User: The target is an acetylase, RimI-like (annotated for ribosomal protein S18), from an unclassified Janthinobacterium: MFLPDNLDSLHTYAAKLGSHALRCEAWVAQKLVGLIAIYCNDHGTRTAFISNVSVLPDWYNRGIATQLLARAIEEARLAGMHEIRLEVDQDNASAIGLYCKAGFGKVSGTAQSIFMQRCIRI

The starting binder is a nanobody, numbered sequentially along its chain: EVQLQASGGGLVQAGGSLRLSCAASGRTFSINAMAWFRQAPGKEREFVTAIIVALGYPSYTDSVKGRFTISRDNAKNTVYLEMNSLKPEDTAVYYCATRRNPLNPNLDRESKYHYWGQGTQVTVSS

The predicted pose of the binder on its target:
Amino acid sequence: MFLPDNLDSLHTYAAKLGSHALRCEAWVAQKLVGLIAIYCNDHGTRTAFISNVSVLPDWYNRGIATQLLARAIEEARLAGMHEIRLEVDQDNASAIGLYCKAGFGKVSGTAQSIFMQRCIRI
Amino acid sequence: EVQLQASGGGLVQAGGSLRLSCAASGRTFSINAMAWFRQAPGKEREFVTAIIVALGYPSYTDSVKGRFTISRDNAKNTVYLEMNSLKPEDTAVYYCATRRNPLNPNLDRESKYHYWGQGTQVTVSS
Repeated sequence: MFLPDNLDSLHTYAAKLGSHALRCEAWVAQKLVGLIAIYCNDHGTRTAFISNVSVLPDWYNRGIATQLLARAIEEARLAGMHEIRLEVDQDNASAIGLYCKAGFGKVSGTAQSIFMQRCIRI
Repeated sequence: EVQLQASGGGLVQAGGSLRLSCAASGRTFSINAMAWFRQAPGKEREFVTAIIVALGYPSYTDSVKGRFTISRDNAKNTVYLEMNSLKPEDTAVYYCATRRNPLNPNLDRESKYHYWGQGTQVTVSS
């Protein structure tokens, strides 16, 4: 996979929005081409939750989701989380493969979806 | 769980315009895309348009390109469908639907949509 060398700046910022999500964004020039939303506000469980992973179709398979996941994991670590969870459809092999490569494993599921989780260690 | 409320259907003359709305409630943070499908009497339900809500990226079936526009208001968790230059062939029940399938470019696959609204009737008279 070719990574665009001209991602002039991967802007990530942690902001509480109305939904309490932190946004990790990927920009090429002035165009938002990818986003991960991650919730890091459950300090009782210290479990972060990835709720949205989106990449523009023209930018698919260029390593953007991989870079955004790495950034989201680091943001969760900085927020004091000990693990990250997400939900993904059982038949979404490409997303499951991406998450497995990022260290997530299946922890539970239904016929239609699974939960995947990874630990965050220093 | 996501709940969807579709509205804005009605009766209109050919060449006219309508605006549909689909408001989402519940666990809306999990929504990746919102779409409109339609089913005409005696026909299979078909894809009309969808939008990747976080990125504002639209997709359209060929028969509506240039006539229909999907948009979103993420603060209200609502998508809109502006339908212009309506034809009798656009007569159908229009359903909004949502999915949580990240990193899946096939926005037109009905089986990937997990939550569905009740539908709203659009009737275009000749």

Where do they meet?

Advisor: The site spans the target's strand around N52 to V55, neighboring nonpolar residues, and an acidic patch of E87, D89 and D91. The binder reaches it with all three CDR loops. Every structure and binding change here is a computational prediction, not an observation.

User: Suppose the binder carries Y57->T + L103->Q. Does it become a poorer binder?

Advisor: Yes, a much poorer one is predicted. In the parent sequence, the best design so far, CDR2's Y57 rests against target L56 and P57, and CDR3's L103 against target V53, Y60 and A95. The variant has no reliable pose. Both replacements reduce nonpolar surface, a plausible cause, but their effects cannot be separated.

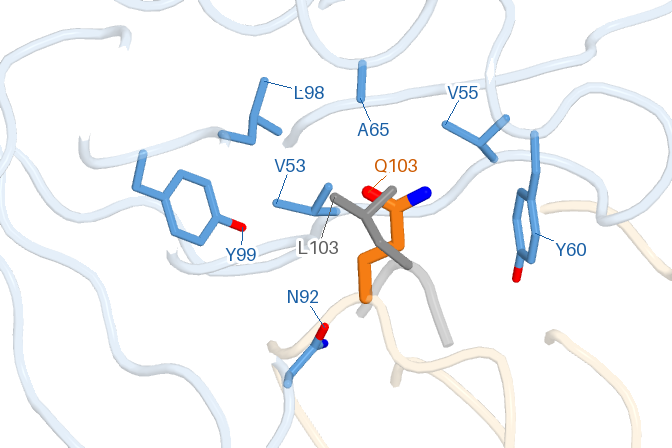
L103->Q near target V53, Y60 and A65, with the old side chain gray, the new one orange and target residues blue. In every panel, a dashed line is a polar contact in that particular model; the text counts only contacts that most of the models share.

User: Does F29->P + L55->P compromise recognition of the target?

Advisor: Yes, predicted recognition suffers badly. F29 in CDR1 lies against target Y39, F49 and S51, while L55 in CDR2 nestles among target L32, G34 and S54 to L56. With the prolines, no dependable pose emerges. Proline shrinks both side chains and restricts the backbone, and either effect could matter.

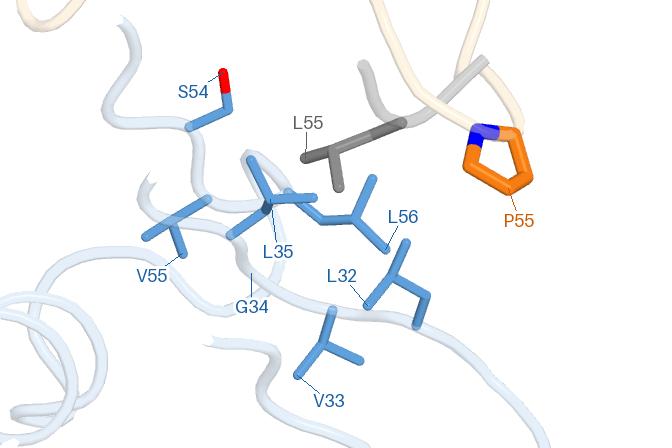
L55->P near target L32, G34 and L56, with the variant laid onto the earlier design's pose.

User: Is R100->N + N101->H better, worse or the same as the parent sequence?

Advisor: Worse, in the prediction. CDR3's R100 forms salt bridges with target E87 and D89, whereas N100 makes no lasting contact. H101 touches target E87 where N101 only grazes D89 and N92, but that apparently does not make up for the lost charge.

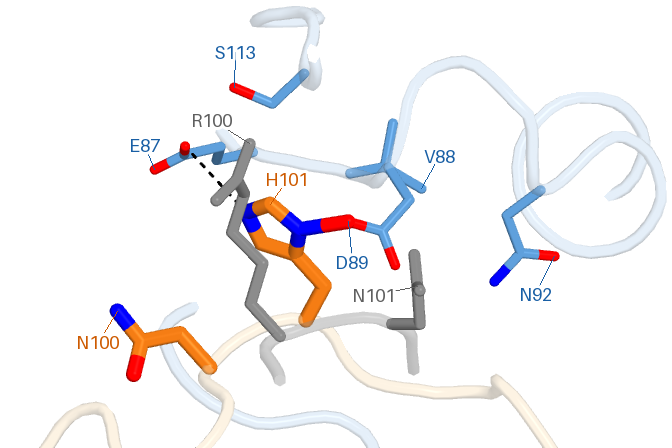
R100->N + N101->H near target E87, D89 and N92.

User: Does N32->E + P102->R improve or worsen binding?

Advisor: It improves predicted binding. P102 lies against target V53, while R102 forms salt bridges with target D89 and D91 and a backbone hydrogen bond to N92. Binder N101 now bonds to the target's V53 backbone. In CDR1, E32 gives up N32's hydrogen bond to target S54. Charge pairing is the likelier benefit, though this step does not isolate it. Both replacements enter the parent sequence.

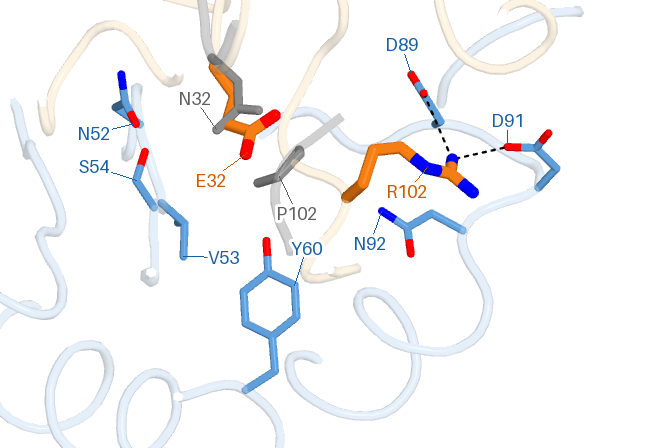
N32->E + P102->R near target S54, D89, D91 and N92.

User: Suppose R100->V is present. Is the binder poorer?

Advisor: Yes, far poorer by prediction. Valine cannot keep the salt bridges to target E87 and D89, and binder N101 also loses its hold on target V53. This lone replacement suggests that R100 both matches the acidic patch and helps seat CDR3.

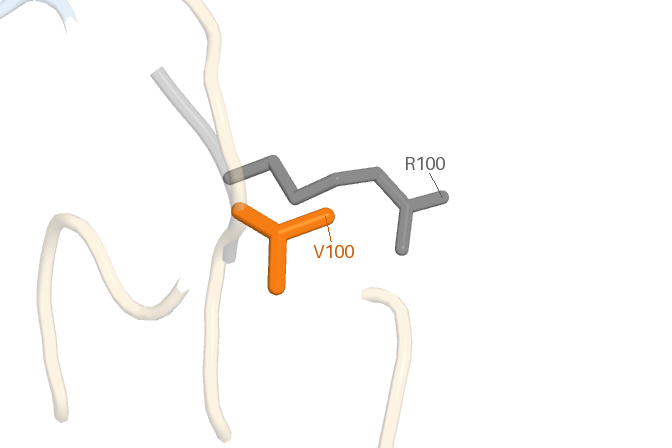
R100->V, with the old binder laid onto the new pose and no target residue close enough to draw.

User: Does N101->R + R102->N compromise recognition?

Advisor: Yes, severely, according to the model. R101 gains a salt bridge with target E87, but N102 offers only hydrogen bonds to target D89 and N92 in place of R102's salt bridges. Binder I31 also loses its backbone bond to target N52. Where the charge sits appears to matter.

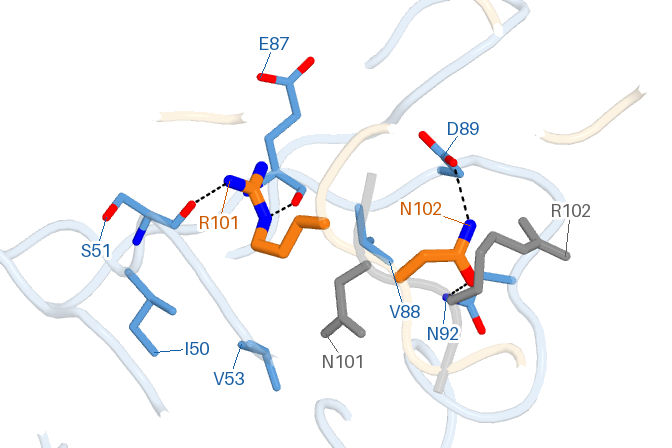
N101->R + R102->N near target E87, D89 and N92.

User: How does R102->A + P105->R compare with the parent sequence?

Advisor: It is predicted to be much worse. A102 loses the salt bridges and only brushes target N92. P105 touches target P57 and Y60, while R105 keeps only Y60 and finds no acidic partner, so it probably cannot stand in for R102.

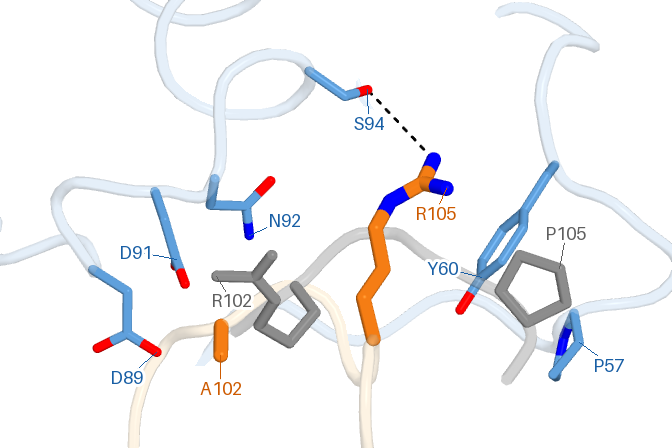
R102->A + P105->R near target P57, Y60, D89 and D91.

User: Does N101->V improve or worsen binding?

Advisor: It sharply worsens predicted binding. N101 hydrogen-bonds to the target's V53 backbone, N92 and Y99, but V101 hardly reaches V53 and S54. Binder I31's bond to target N52 goes too. A branched, nonpolar side chain seems ill suited to this spot.

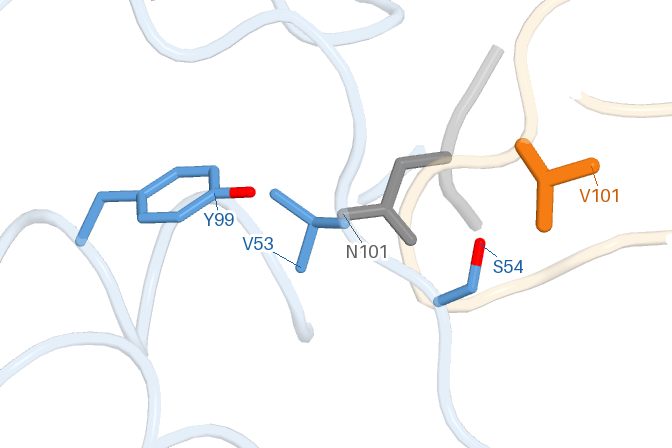
N101->V near target V53, S54 and Y99.

User: With F29->Y + L103->Q, is the binder poorer?

Advisor: Yes, it is expected to be poorer. Y29 keeps target Y39 and S51 but loses F49, and Q103 keeps target V53 and A95 but loses A65. Both put polar groups against largely nonpolar surfaces, so either could be responsible.

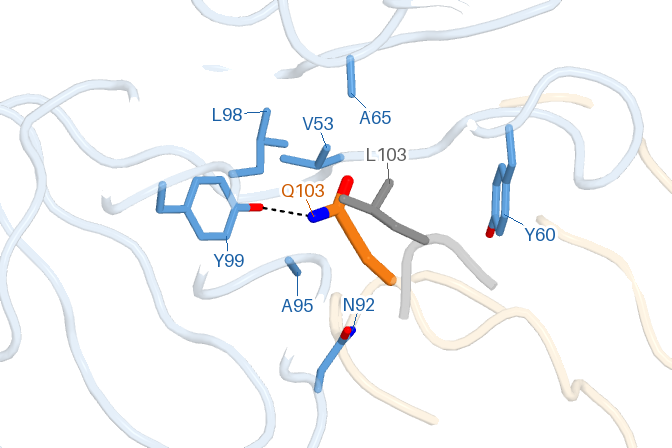
L103->Q near target V53, A65 and A95.

User: Does F29->I + N101->D compromise recognition?

Advisor: No, predicted recognition improves. I29 retains target Y39 and F49, and binder E32 gains hydrogen bonds to target N52, V53 and S54. Yet D101 leaves target V53 to sit near the like-charged D89 and D91, and binder R102 loses its salt bridges to them. These mixed contacts do not clearly explain the gain. Both replacements are carried forward.

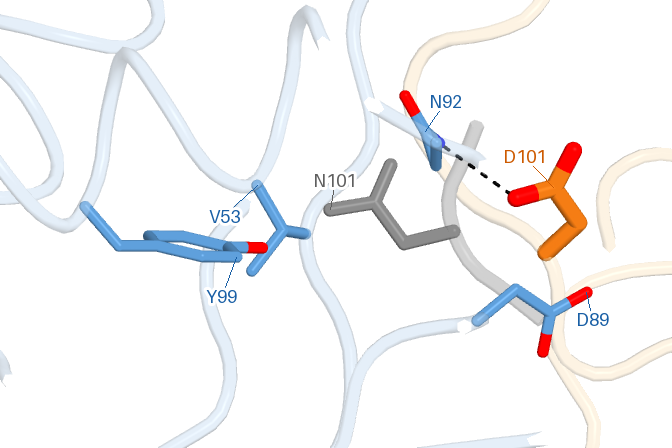
N101->D near target V53, D89 and N92.

User: Is D101->G better, worse or the same?

Advisor: Better, the model predicts. The acid beside target D89 and D91 disappears, the pose shifts, and G101 bonds backbone to backbone with target V53. Binder I29 gains a backbone bond to target N52, though binder E32 loses its bonds to N52 and V53. Glycine probably relieves repulsion and lets the loop approach the strand. It joins the parent sequence.

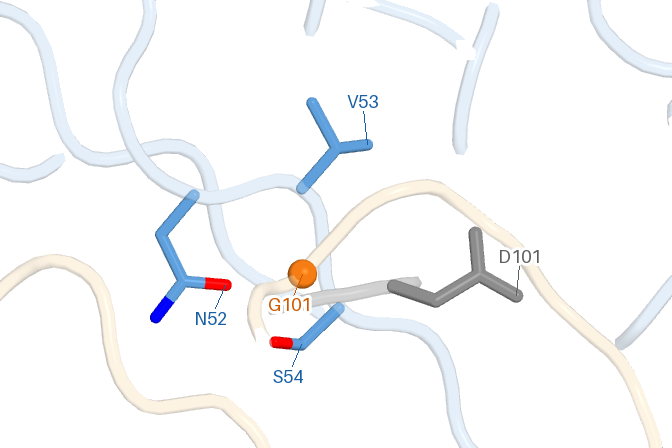
D101->G near target N52, V53 and S54, with the old binder laid onto the new pose.

User: Does E32->P improve or worsen binding?

Advisor: It greatly worsens predicted binding, leaving no credible pose. E32 only skims target N52 and S54, so lost contacts explain little. Proline may distort CDR1, whose backbone bonds to target N52.

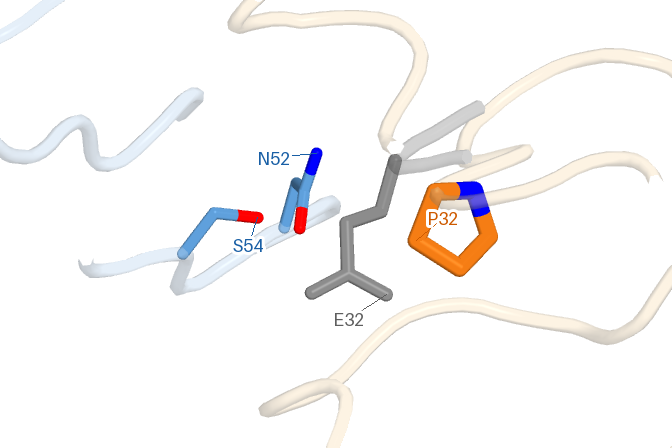
E32->P near target N52 and S54.

User: Suppose Y57->F + R102->K is present. Is the binder poorer?

Advisor: Yes, much poorer in the model. F57 keeps the contacts with target L56 and P57. In this parent sequence R102 pairs with target E87 and D89, while K102 touches V88 and forms neither salt bridge. Arginine's broad charged tip may matter beyond charge alone, although a cost from F57 is not excluded.

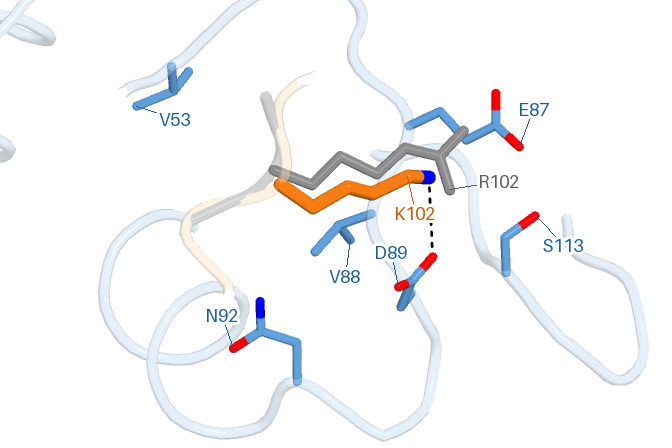
R102->K near target E87, V88 and D89.

User: Does I29->F + R102->A compromise recognition?

Advisor: Yes, the prediction is weaker recognition. F29 trades target L17 for S51 and loses the backbone bond to N52. A102 keeps its backbone bond to target N92 but has no salt bridges, and binder G101 loses target V53. A new salt bridge from binder R27 to target E87 may soften the loss.

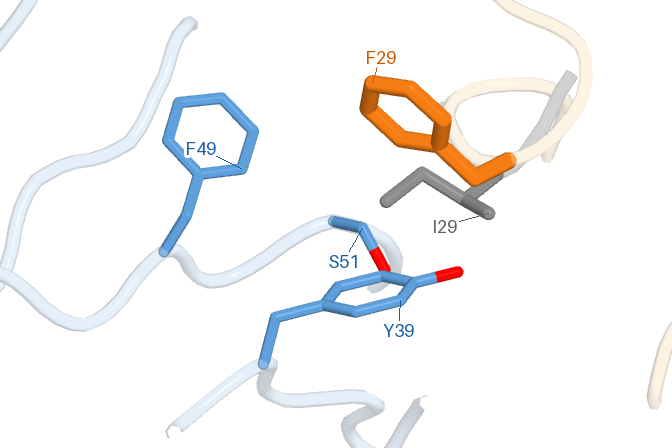
I29->F near target Y39, F49 and S51, with the old binder laid onto the new pose.

User: Is I52->L + N104->K better, worse or the same?

Advisor: Far worse, as computed. CDR2's I52 touches target P57, but L52 has no consistent partner. CDR3's N104 hydrogen-bonds to target Y60, D89 and N92, whereas K104 lies against Y60 and bonds to N61. Even near the acidic patch, an added positive charge need not find a salt bridge.

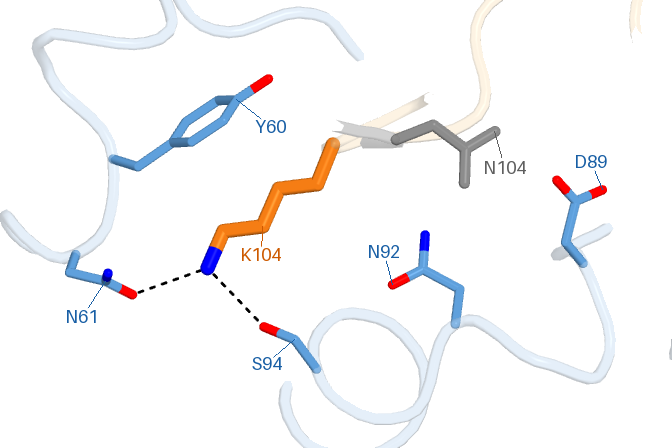
N104->K near target Y60, N61, D89 and N92.

User: Does E32->Y + N104->A improve or worsen binding?

Advisor: It worsens predicted binding greatly, and the pose becomes uncertain. Alanine cannot make N104's side-chain bonds to target D89 and N92, and tyrosine may crowd the target strand that E32 only skims. The blame cannot be divided.

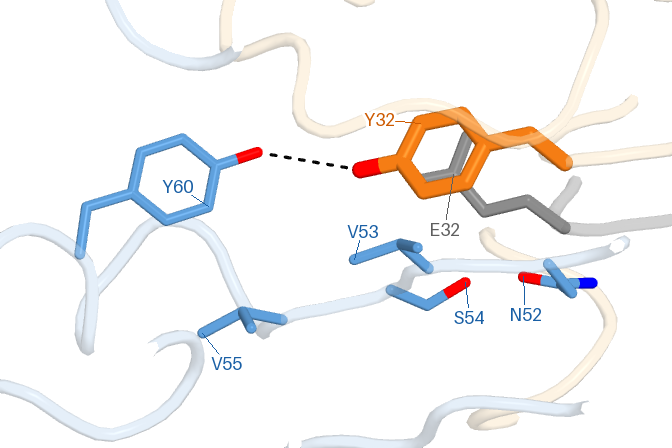
E32->Y near target N52, V53 and S54.

User: With L55->V + G101->K, is the binder poorer?

Advisor: Yes, far poorer by prediction, with no trustworthy pose. Valine may be too short to fill L55's place among target L32 to G34 and S54 to L56. Lysine adds bulk where G101 meets the target's V53 backbone. Either could unseat the binder.

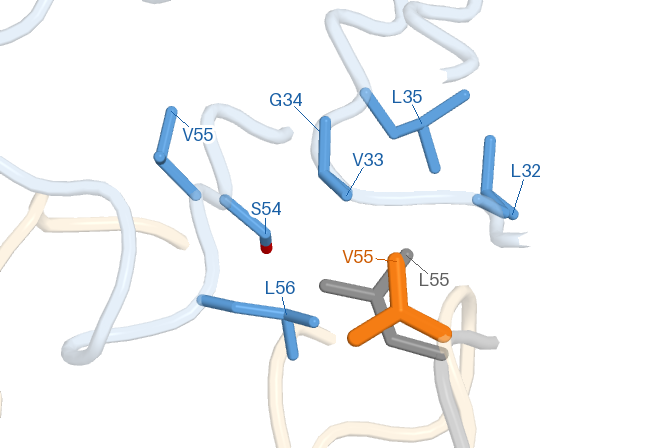
L55->V near target L32, G34 and L56.

User: Does I31->V compromise recognition?

Advisor: No, predicted recognition is about the same. Both residues bond to target N52 through their backbone, so trimming the side chain seems to cost little. The parent sequence keeps I31.

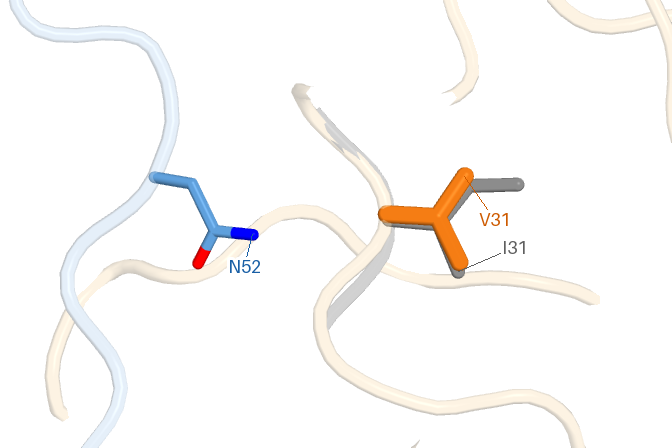
I31->V near target N52.

User: Which design is best overall?

Advisor: The one carrying F29->I + N32->E + N101->G + P102->R, predicted to bind far better than the start, with a confidently modelled interface: EVQLQASGGGLVQAGGSLRLSCAASGRTISIEAMAWFRQAPGKEREFVTAIIVALGYPSYTDSVKGRFTISRDNAKNTVYLEMNSLKPEDTAVYYCATRRGRLNPNLDRESKYHYWGQGTQVTVSS

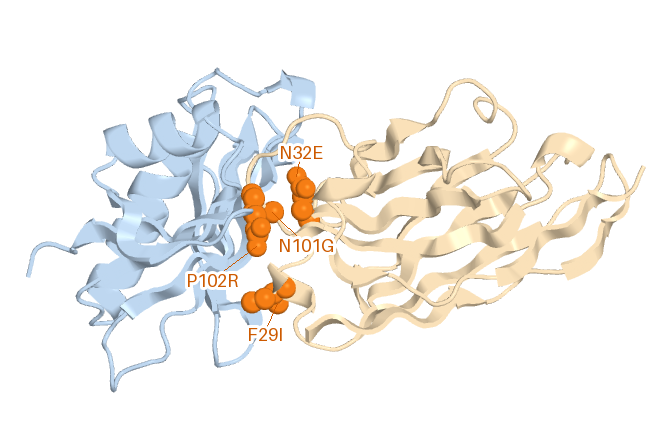
The final complex, with the target pale blue, the binder pale orange and side chains that differ from the start as orange spheres.

User: What does this target want from a binder?

Advisor: The predictions favor arginines at binder positions 100 and 102 facing target E87 and D89, with K112 pairing with target D89 and D91. Between the arginines they favor glycine, whose backbone meets target V53. Binder N104 supplies hydrogen bonds, and CDR1's backbone holds target N52, with isoleucine or valine at 31.

For nonpolar contact they favor binder I29 against target L17 and Y39, L55 near target L32 and L56, I52 and Y57 at target P57, and L103 among target V53, A65 and A95, though these preferences rest on paired replacements.

They disfavor removing or relocating the arginines, valine or long side chains at 101, proline at 32, and a polar side chain at 103.